# Reshaping a nanobody interface against a Eubacteriales immunity protein

The target is an immunity protein 63 domain-containing protein from Eubacteriales, possibly one domain of it: MLDTRYYEGYEGEGEVKVWSEENGNEDGIVIWIGFFNTILEGCFSSEFQKNGIIECYFNQDGFYDEKWEMKYPHIVLEELKRFNEKLLDTRNEEIIKKSKEVVEQLVSFINMAVRNEKNIYVEYD

The starting binder is a 124-residue nanobody: EVQLVESGGGLVRAGGSLRLSCAASLRSPGLSIKFMGWFRQDPGKEREFVAAIRWSSGVTSYPDSVKGRFTISKDNARNAVYLQMNNLKPEDTAVYYCAVVATDSSTGLGHTYWGQGTQVTVSS

Co-folded model of the target and the binder:
């Protein structure tokens, strides 16, 4: 089942899906591209994480060409845990609030998928 | 959309220095740069991250292989980044590519644009 709470109200704009397969169905989170970009800004730091989501985003043309398999979810978890709202360009309180919620939901989802030995994918739609 | 012009590559002896430059031309109104950076690649190998800077904050990032030797900086007025490469080693030999992540303010879509690359050769 896909959680669409973080895309509702942004239909027609870009979305990022972070998902795993569960019994032939997709489980995951659908994120408005604006929240996703905000998260990446907040996670960017002087401590580079090879094979993380930021490096992959640079190399994968923003995930536009095909889905990206998260081969190293623990690295991505460490990147997400570094989210710092003080690094953000935006001063919009609602965007900041929602981006923080998305970070929490992503961490929870990734941890659950890893515990259940599921492959995790990131895809732009 | 975005055109990238790279320069500054060349041949240098080990221990030497080079400075790479990359300027971005934003061809559409409403595009904004989010990240600029450098990657490098030897023939037959995977592209390797070298340096990046977040455009708004100026926060920089480097892998351990270049940290302390390479410095990325930016020029907001020119939409340009520079890579100062010091204490160069033969293993730094590669084609260096500039990359820009820019977003369209009307759609929120981001896209990575790549330069054509500039050769850096470090001789022992």
């Amino acid at each position: 089942m896909l959680d669409t709470r973080y895309y509702e109200g942004y239909e027609g704009e870009g979305e990022v899906k972070v998902w795993s397969e569960e019994n032939g169905n997709e489980d995951g989170i659908v994120i408005w591209i604006g929240f996703f970009n905000t998260i990446l800004e907040g996670c960017f730091s002087s401590e580079f994480q090879k094979n993380g989501i930021i490096e992959c985003y640079f190399n994968q043309d923003g995930f536009y060409d095909e889905k990206w398999e998260m081969k190293y979810p623990h690295i991505v978890l460490e990147e997400l845990k570094r989210f710092n709202e003080k690094l953000l360009d935006t001063r919009n309180e609602e965007i900041i609030k929602k981006s923080k919620e998305v970070v929490e939901q992503l961490v929870s989802f990734i941890n659950m998928a890893v515990r259940n030995e599921k492959n995790i994918y990131v895809e732009y739609d | 959309e975005v055109q990238l012009v790279e320069s500054g590559g060349g041949l240098v002896r080990a221990g030497g220095s080079l400075r790479l430059s990359c300027a971005a031309s934003l061809r559409s109104p409403g595009l904004s740069i989010k990240f600029m950076g450098w990657f490098r690649q030897d023939p037959g190998k995977e592209r390797e991250f070298v340096a990046a800077i977040r455009w708004s904050s100026g926060v920089t990032s480097y892998p351990d292989s270049v940290k302390g030797r390479f410095t990325i900086s930016k020029d907001n007025a020119r939409n340009a980044v520079y890579l100062q490469m010091n204490n160069l080693k033969p293993e730094d030999t590669a084609v260096y590519y500039c990359a820009v992540v820019a977003t369209d303010s009307s759609t929120g879509l981001g896209h990575t644009y790549w330069g054509q690359g500039t050769q850096v050769t470090v001789s022992s």

Both chains are numbered sequentially, without an antibody numbering scheme. All structures and binding outcomes here are computed, and none is measured.

The site spans several helices and loops. Target Phe44 and Phe58 meet hydrophobic side chains from the binder's CDRs and framework. On one flank, acidic target Glu41 and Asp89 form salt bridges with binder Lys34 and Arg54. On the other, CDR3 runs past target Asn37, Asp61 and Tyr64, making hydrogen bonds through its backbone. Each step mutates the parent, meaning the best design so far.

## Step 1: G108L + T112D

The predicted effect is negative, and the parent stays. In its CDR3, the backbones of Gly108 and Thr112 hydrogen bond to target Asn37 and Asp61, respectively. The mutant cannot be placed reliably, so its contacts are unknown. A new carboxylate near target Asp61 could be repelled, but the two mutations are not separated here.

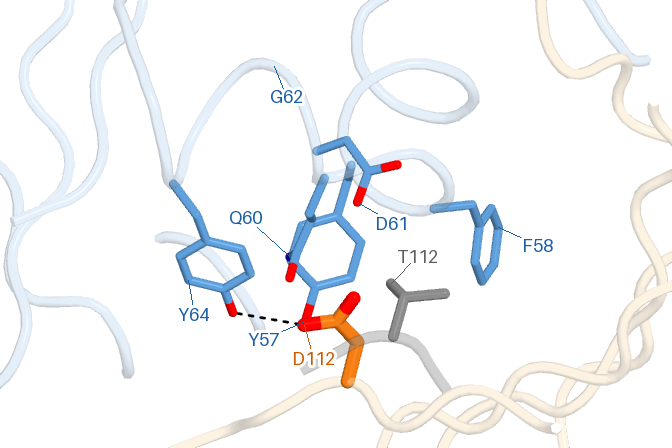
T112D near target Tyr57, Phe58 and Asp61, with the old side chain gray, the new one orange and target residues blue. Dashes in these pictures mark polar contacts in a single prediction; the text follows the consensus of the predictions, so the two can differ.

## Step 2: F35A + V59Y

This pair has a strongly negative predicted effect and is dropped. In the parent, CDR1 Phe35 rests against target Phe44 and Phe58, and CDR2 Val59 against target Phe44 and Ser45. No dependable complex emerges for the mutant. Removing a ring that bridges both phenylalanines is plausibly costly, although the bulky tyrosine may also fit poorly.

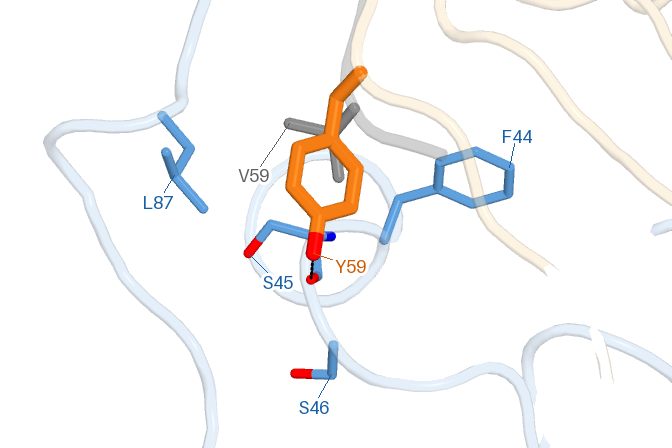
V59Y beside target Phe44, Ser45, Ser46 and Leu87.

## Step 3: R54H

The predicted effect is positive, and R54H is carried forward. CDR2 Arg54 forms salt bridges with target Glu41 and Asp89 and a hydrogen bond to the Leu87 backbone. Histidine trades these for a hydrogen bond to Glu41, while still lying against Glu41, Phe44 and Leu87. Binder Lys34 also loses its bridge to target Glu41, and binder Leu109 gains target Ile33. The salt bridges are apparently dispensable, perhaps because ordering and desolvating a long charged side chain offsets their benefit.

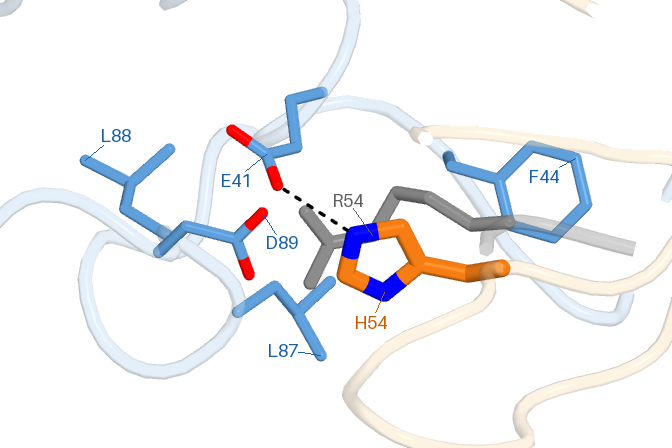
R54H among target Glu41, Phe44, Leu87 and Asp89.

## Step 4: A52G + S61G + L109F

Together these have a negative predicted effect, so none is kept. In CDR3, Phe109 retains leucine's contact with target Ile33 and adds Gly14 and Tyr124. In CDR2, however, the glycines only graze target Phe44, and the hydrogen bond from binder Ser61 to the target Ser45 backbone disappears. Lost packing and a more flexible CDR2 may outweigh whatever the new ring offers.

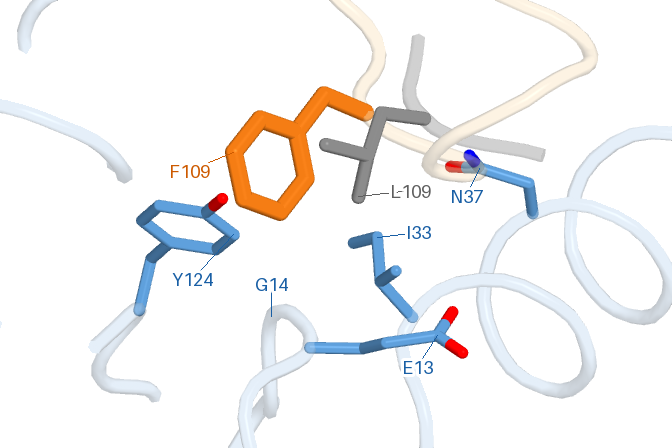
L109F with target Gly14, Ile33 and Tyr124.

## Step 5: F35M + G108T

The predicted effect is neutral, leaving the parent in place. Binder Met35 still spans target Phe44 and Phe58, though it lacks the ring's contact with Glu41. Binder Thr108 keeps glycine's backbone hydrogen bond to target Asn37. This suggests that a flexible hydrophobe can serve at 35 and that 108 need not be glycine.

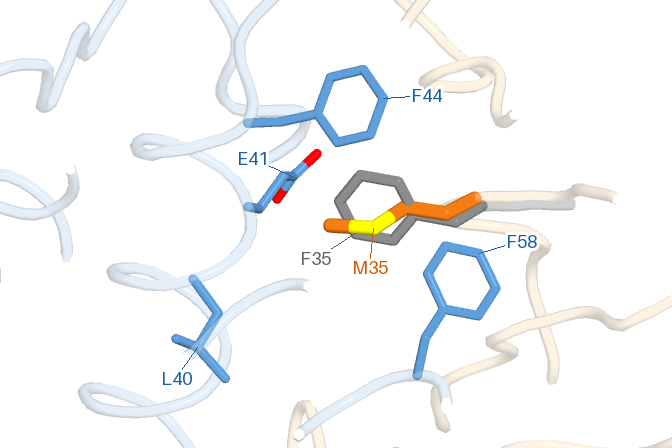
F35M facing target Leu40, Glu41, Phe44 and Phe58.

## Step 6: V59I + G108I

Here the predicted effect is positive, and both isoleucines enter the parent. Binder Ile59, one carbon larger than valine, holds target Phe44 and reaches Ser46. Binder Ile108 leans on target Trp32, while the backbone hydrogen bond to Asn37 is lost. Burying more nonpolar surface is a likely explanation, and either position could supply it.

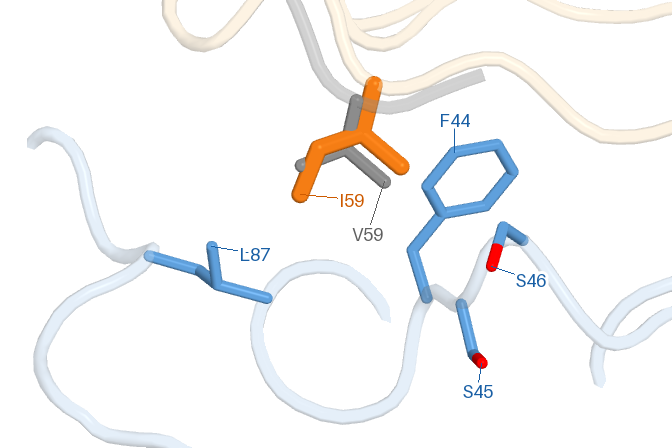
V59I next to target Phe44, Ser45, Ser46 and Leu87.

## Step 7: I59V + T112V

The two valines give a negative predicted effect and are discarded. Shortening binder residue 59 gives up target Ser46. Binder Val112 resembles threonine in shape but lacks its hydroxyl, and it loses the hydrogen bond to the target Phe58 backbone. Binder Phe49 and Ala52 also part from that phenylalanine. Either mutation could account for the decline.

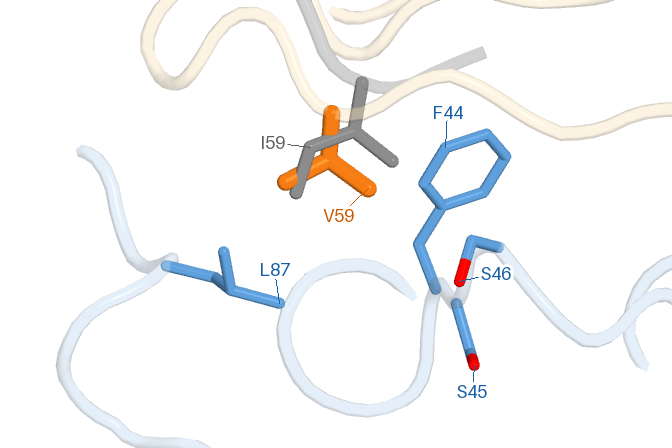
I59V alongside target Phe44 and Ser46.

## Step 8: F35Y + S56I + L109T

The predicted effect is negative, and the parent is retained. Binder Tyr35 keeps target Phe44 and Phe58 but loses Glu41 and Tyr57. CDR2 Ile56 replaces serine's hydrogen bond to target Asp89 with simple packing, while binder Thr109 settles on target Ile33, which leucine only brushes in the parent. Binder Phe49 and Ala52 lose contacts too. A hydroxyl in the aromatic patch and a hydrophobe against a carboxylate are both possible mismatches.

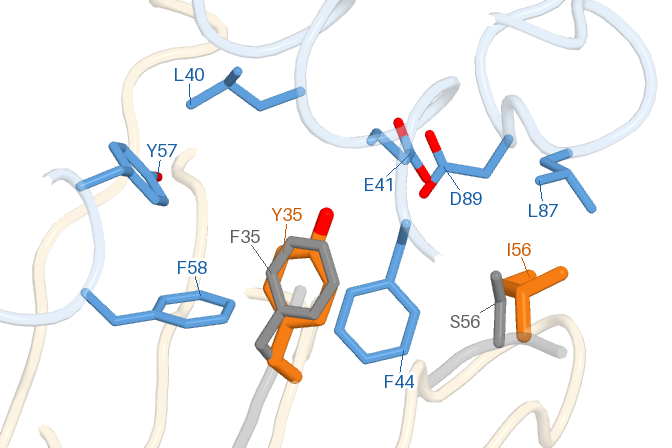
F35Y + S56I with target Glu41, Phe44, Phe58 and Asp89.

## Step 9: S56A + I108Q + T112V

This combination is neutral in its predicted effect and is not adopted. Binder residues 56 and 112 lose their hydrogen bonds to target Asp89 and the Phe58 backbone. However, Val112 now nestles against target Tyr57, Phe58 and Asp61. Binder Gln108 keeps target Trp32, adds Gly34 and restores the backbone bond to Asn37. Gains and losses may cancel, so neither hydroxyl looks indispensable.

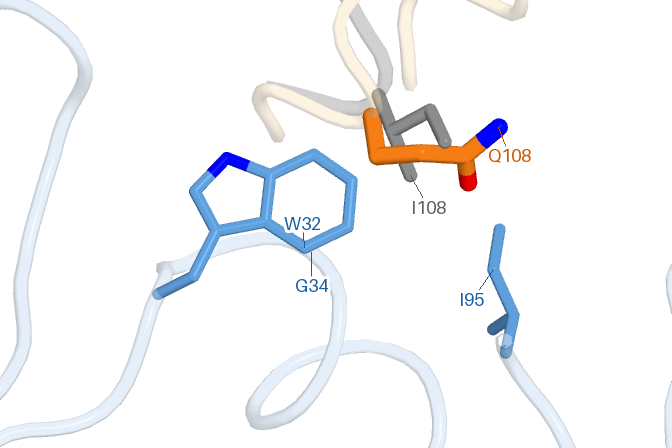
I108Q near target Trp32, Gly34 and Ile95.

## Step 10: K34L + H54N + V101I

A positive predicted effect makes this the new parent. CDR1 Leu34 gives up lysine's salt bridge with target Asp89 and lies against Glu41. Binder Asn54 stays on target Phe44 and hydrogen bonds to the Glu41 backbone, and binder Ser56 gains a bond to the same glutamate. CDR3 Ile101 touches target Tyr57 and Phe58, as valine does.

Binder Phe35 also gains target Leu40 and Ile54, although binder Phe49 and Ala52 shed contacts. Shorter side chains at 34 and 54 may let the nanobody seat more closely, but the gain belongs to the three mutations as a set.

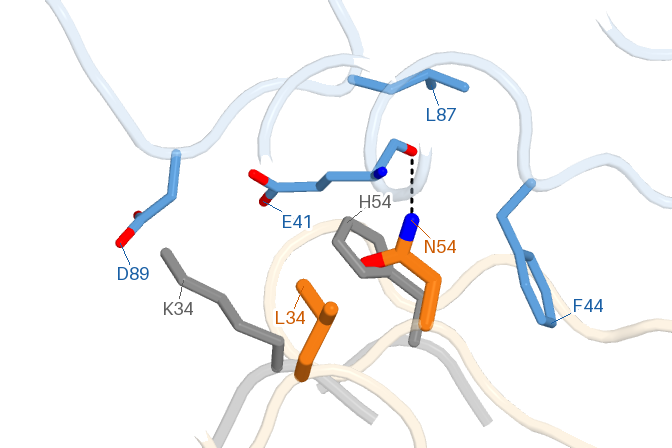
H54N + K34L beside target Glu41, Phe44, Leu87 and Asp89.

## Step 11: S61L + I101L + G110Q

The predicted effect is strongly negative, and all three are rejected. Binder Leu61 still meets target Phe44 and Ser46 but cannot make serine's hydrogen bond to the Ser45 backbone. Binder Leu101 keeps the same partners as isoleucine. CDR3 Gln110 presses on target Asn37 and Tyr57, bonding to Tyr57 through its side chain instead of its backbone. Binder Phe35 loses target Ile54. Extra bulk at two close approaches may disturb the seating, though the contacts alone hardly explain so large a drop.

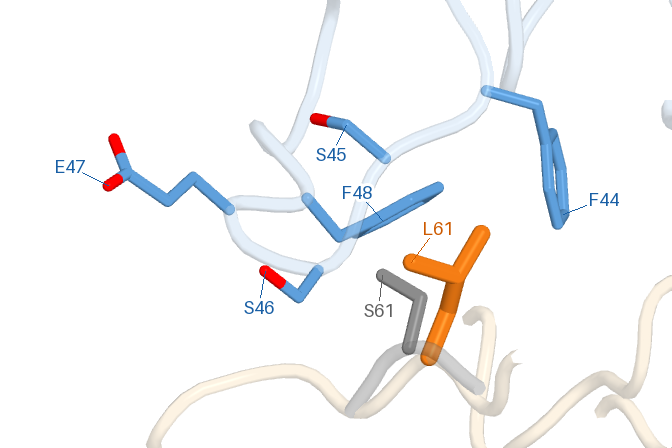
S61L against the target loop from Phe44 to Phe48.

## Step 12: I53V + T103I

Both mutations are kept, as their predicted effect is positive. CDR2 residue 53 only skims target Phe44 as either isoleucine or valine. CDR3 Ile103 makes real contact with target Asn37, which threonine scarcely reaches. That is the visible gain, but an internal effect of Val53 on CDR2 cannot be excluded.

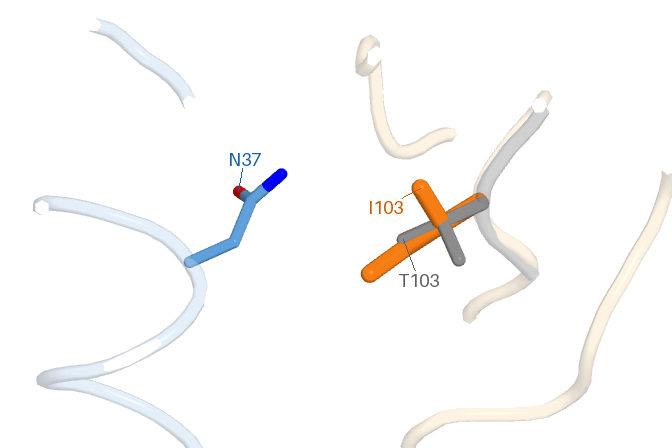
T103I next to target Asn37.

## Step 13: T112S

The predicted effect is neutral, so threonine stays. Binder Ser112 preserves the packing and hydrogen bond with target Phe58 and its own backbone bond to Asp61. It loses the bond to the target Tyr57 backbone, while binder Trp114 gains contact with target Phe58. Threonine's methyl group seems to matter little.

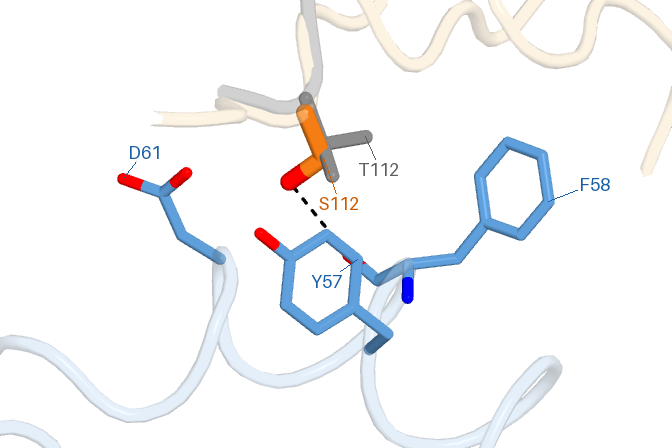
T112S with target Tyr57, Phe58 and Asp61.

## Step 14: S56A + I59L + L109I

With a neutral predicted effect, these do not displace the parent. Binder Ala56 loses the hydrogen bond to target Glu41 but remains against Asp89. Binder Leu59 covers target Phe44, Ser45 and Leu87 just as isoleucine does. Binder Ile109 retains target Tyr64 and lets go of Ile33 and Tyr124, while binder Ser61 gains target Ser46. The mutated positions appear tolerant of conservative changes, at least in combination.

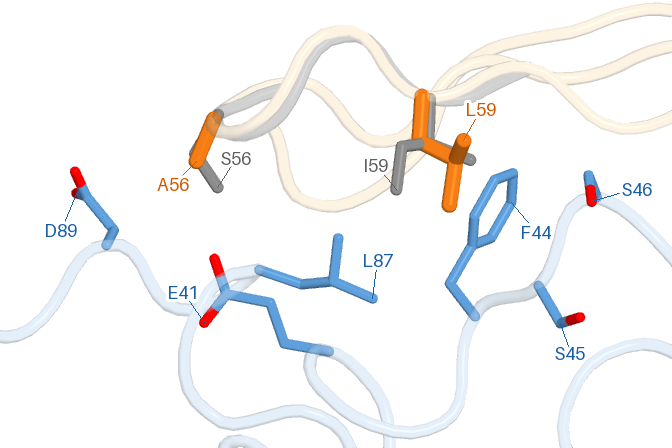
I59L + S56A among target Glu41, Phe44, Leu87 and Asp89.

## Step 15: L109I + G110S

The predicted effect is negative, and the parent stands. Binder Ile109 again keeps only target Tyr64. Binder Ser110 hydrogen bonds to target Asn37 and Tyr57, and its backbone still bonds to Tyr64 but no longer to Tyr57. Since L109I is tolerated within step 14, suspicion falls on G110S. As with glutamine, new side-chain bonds may not repay the loss of glycine's close backbone approach.

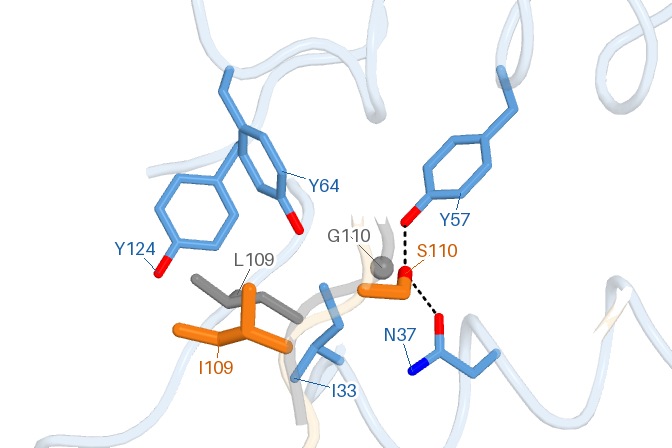
G110S + L109I near target Ile33, Asn37, Tyr57, Tyr64 and Tyr124.

## The resulting design

The best design comes from step 12: EVQLVESGGGLVRAGGSLRLSCAASLRSPGLSILFMGWFRQDPGKEREFVAAVNWSSGITSYPDSVKGRFTISKDNARNAVYLQMNNLKPEDTAVYYCAVIAIDSSTILGHTYWGQGTQVTVSS

Relative to the start it carries K34L + I53V + R54N + V59I + V101I + T103I + G108I. Their combined predicted effect is strongly positive, and the interface is modelled with confidence.

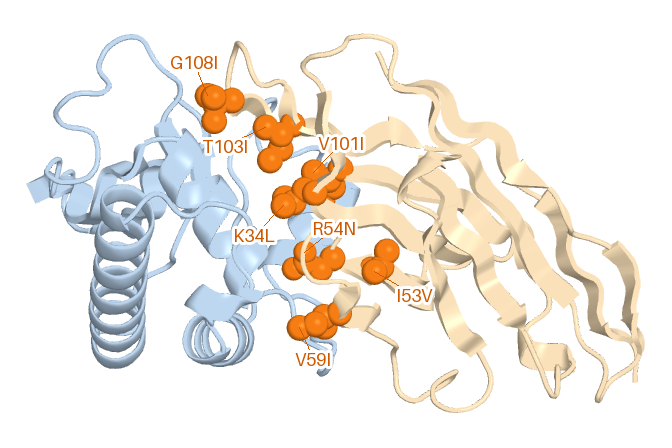
The final complex, with the target pale blue, the binder pale orange and side chains that differ from the start as orange spheres.

## What this target wants from a binder

The predictions favor hydrophobic cover for target Phe44, Tyr57 and Phe58. Binder position 35 sits centrally and suits phenylalanine, with methionine tolerated. Around it, binder Ala52 and isoleucine or leucine at 59 meet target Phe44, while binder Phe39 and Ile101 meet target Phe58. Isoleucines at binder 103 and 108, each introduced in a favorable pair, extend the packing toward target Asn37 and Ile33.

Near acidic target Glu41 and Asp89, the predictions favor uncharged Leu34 and compact, polar Asn54 over the binder's original basic residues. They also favor small residues where hydrogen bonds involve a backbone: Ser61 facing target Ser45, Gly110 facing target Tyr57 and Tyr64, and threonine or serine at 112 facing target Phe58 and Asp61.

The binder changes to avoid are alanine or tyrosine at 35, tyrosine at 59, glycine at 52 or 61, bulk at 61, a side chain at 110 and an acid at 112. Each appears only alongside other mutations, so these cautions are inferences from combinations that the predictions disfavor.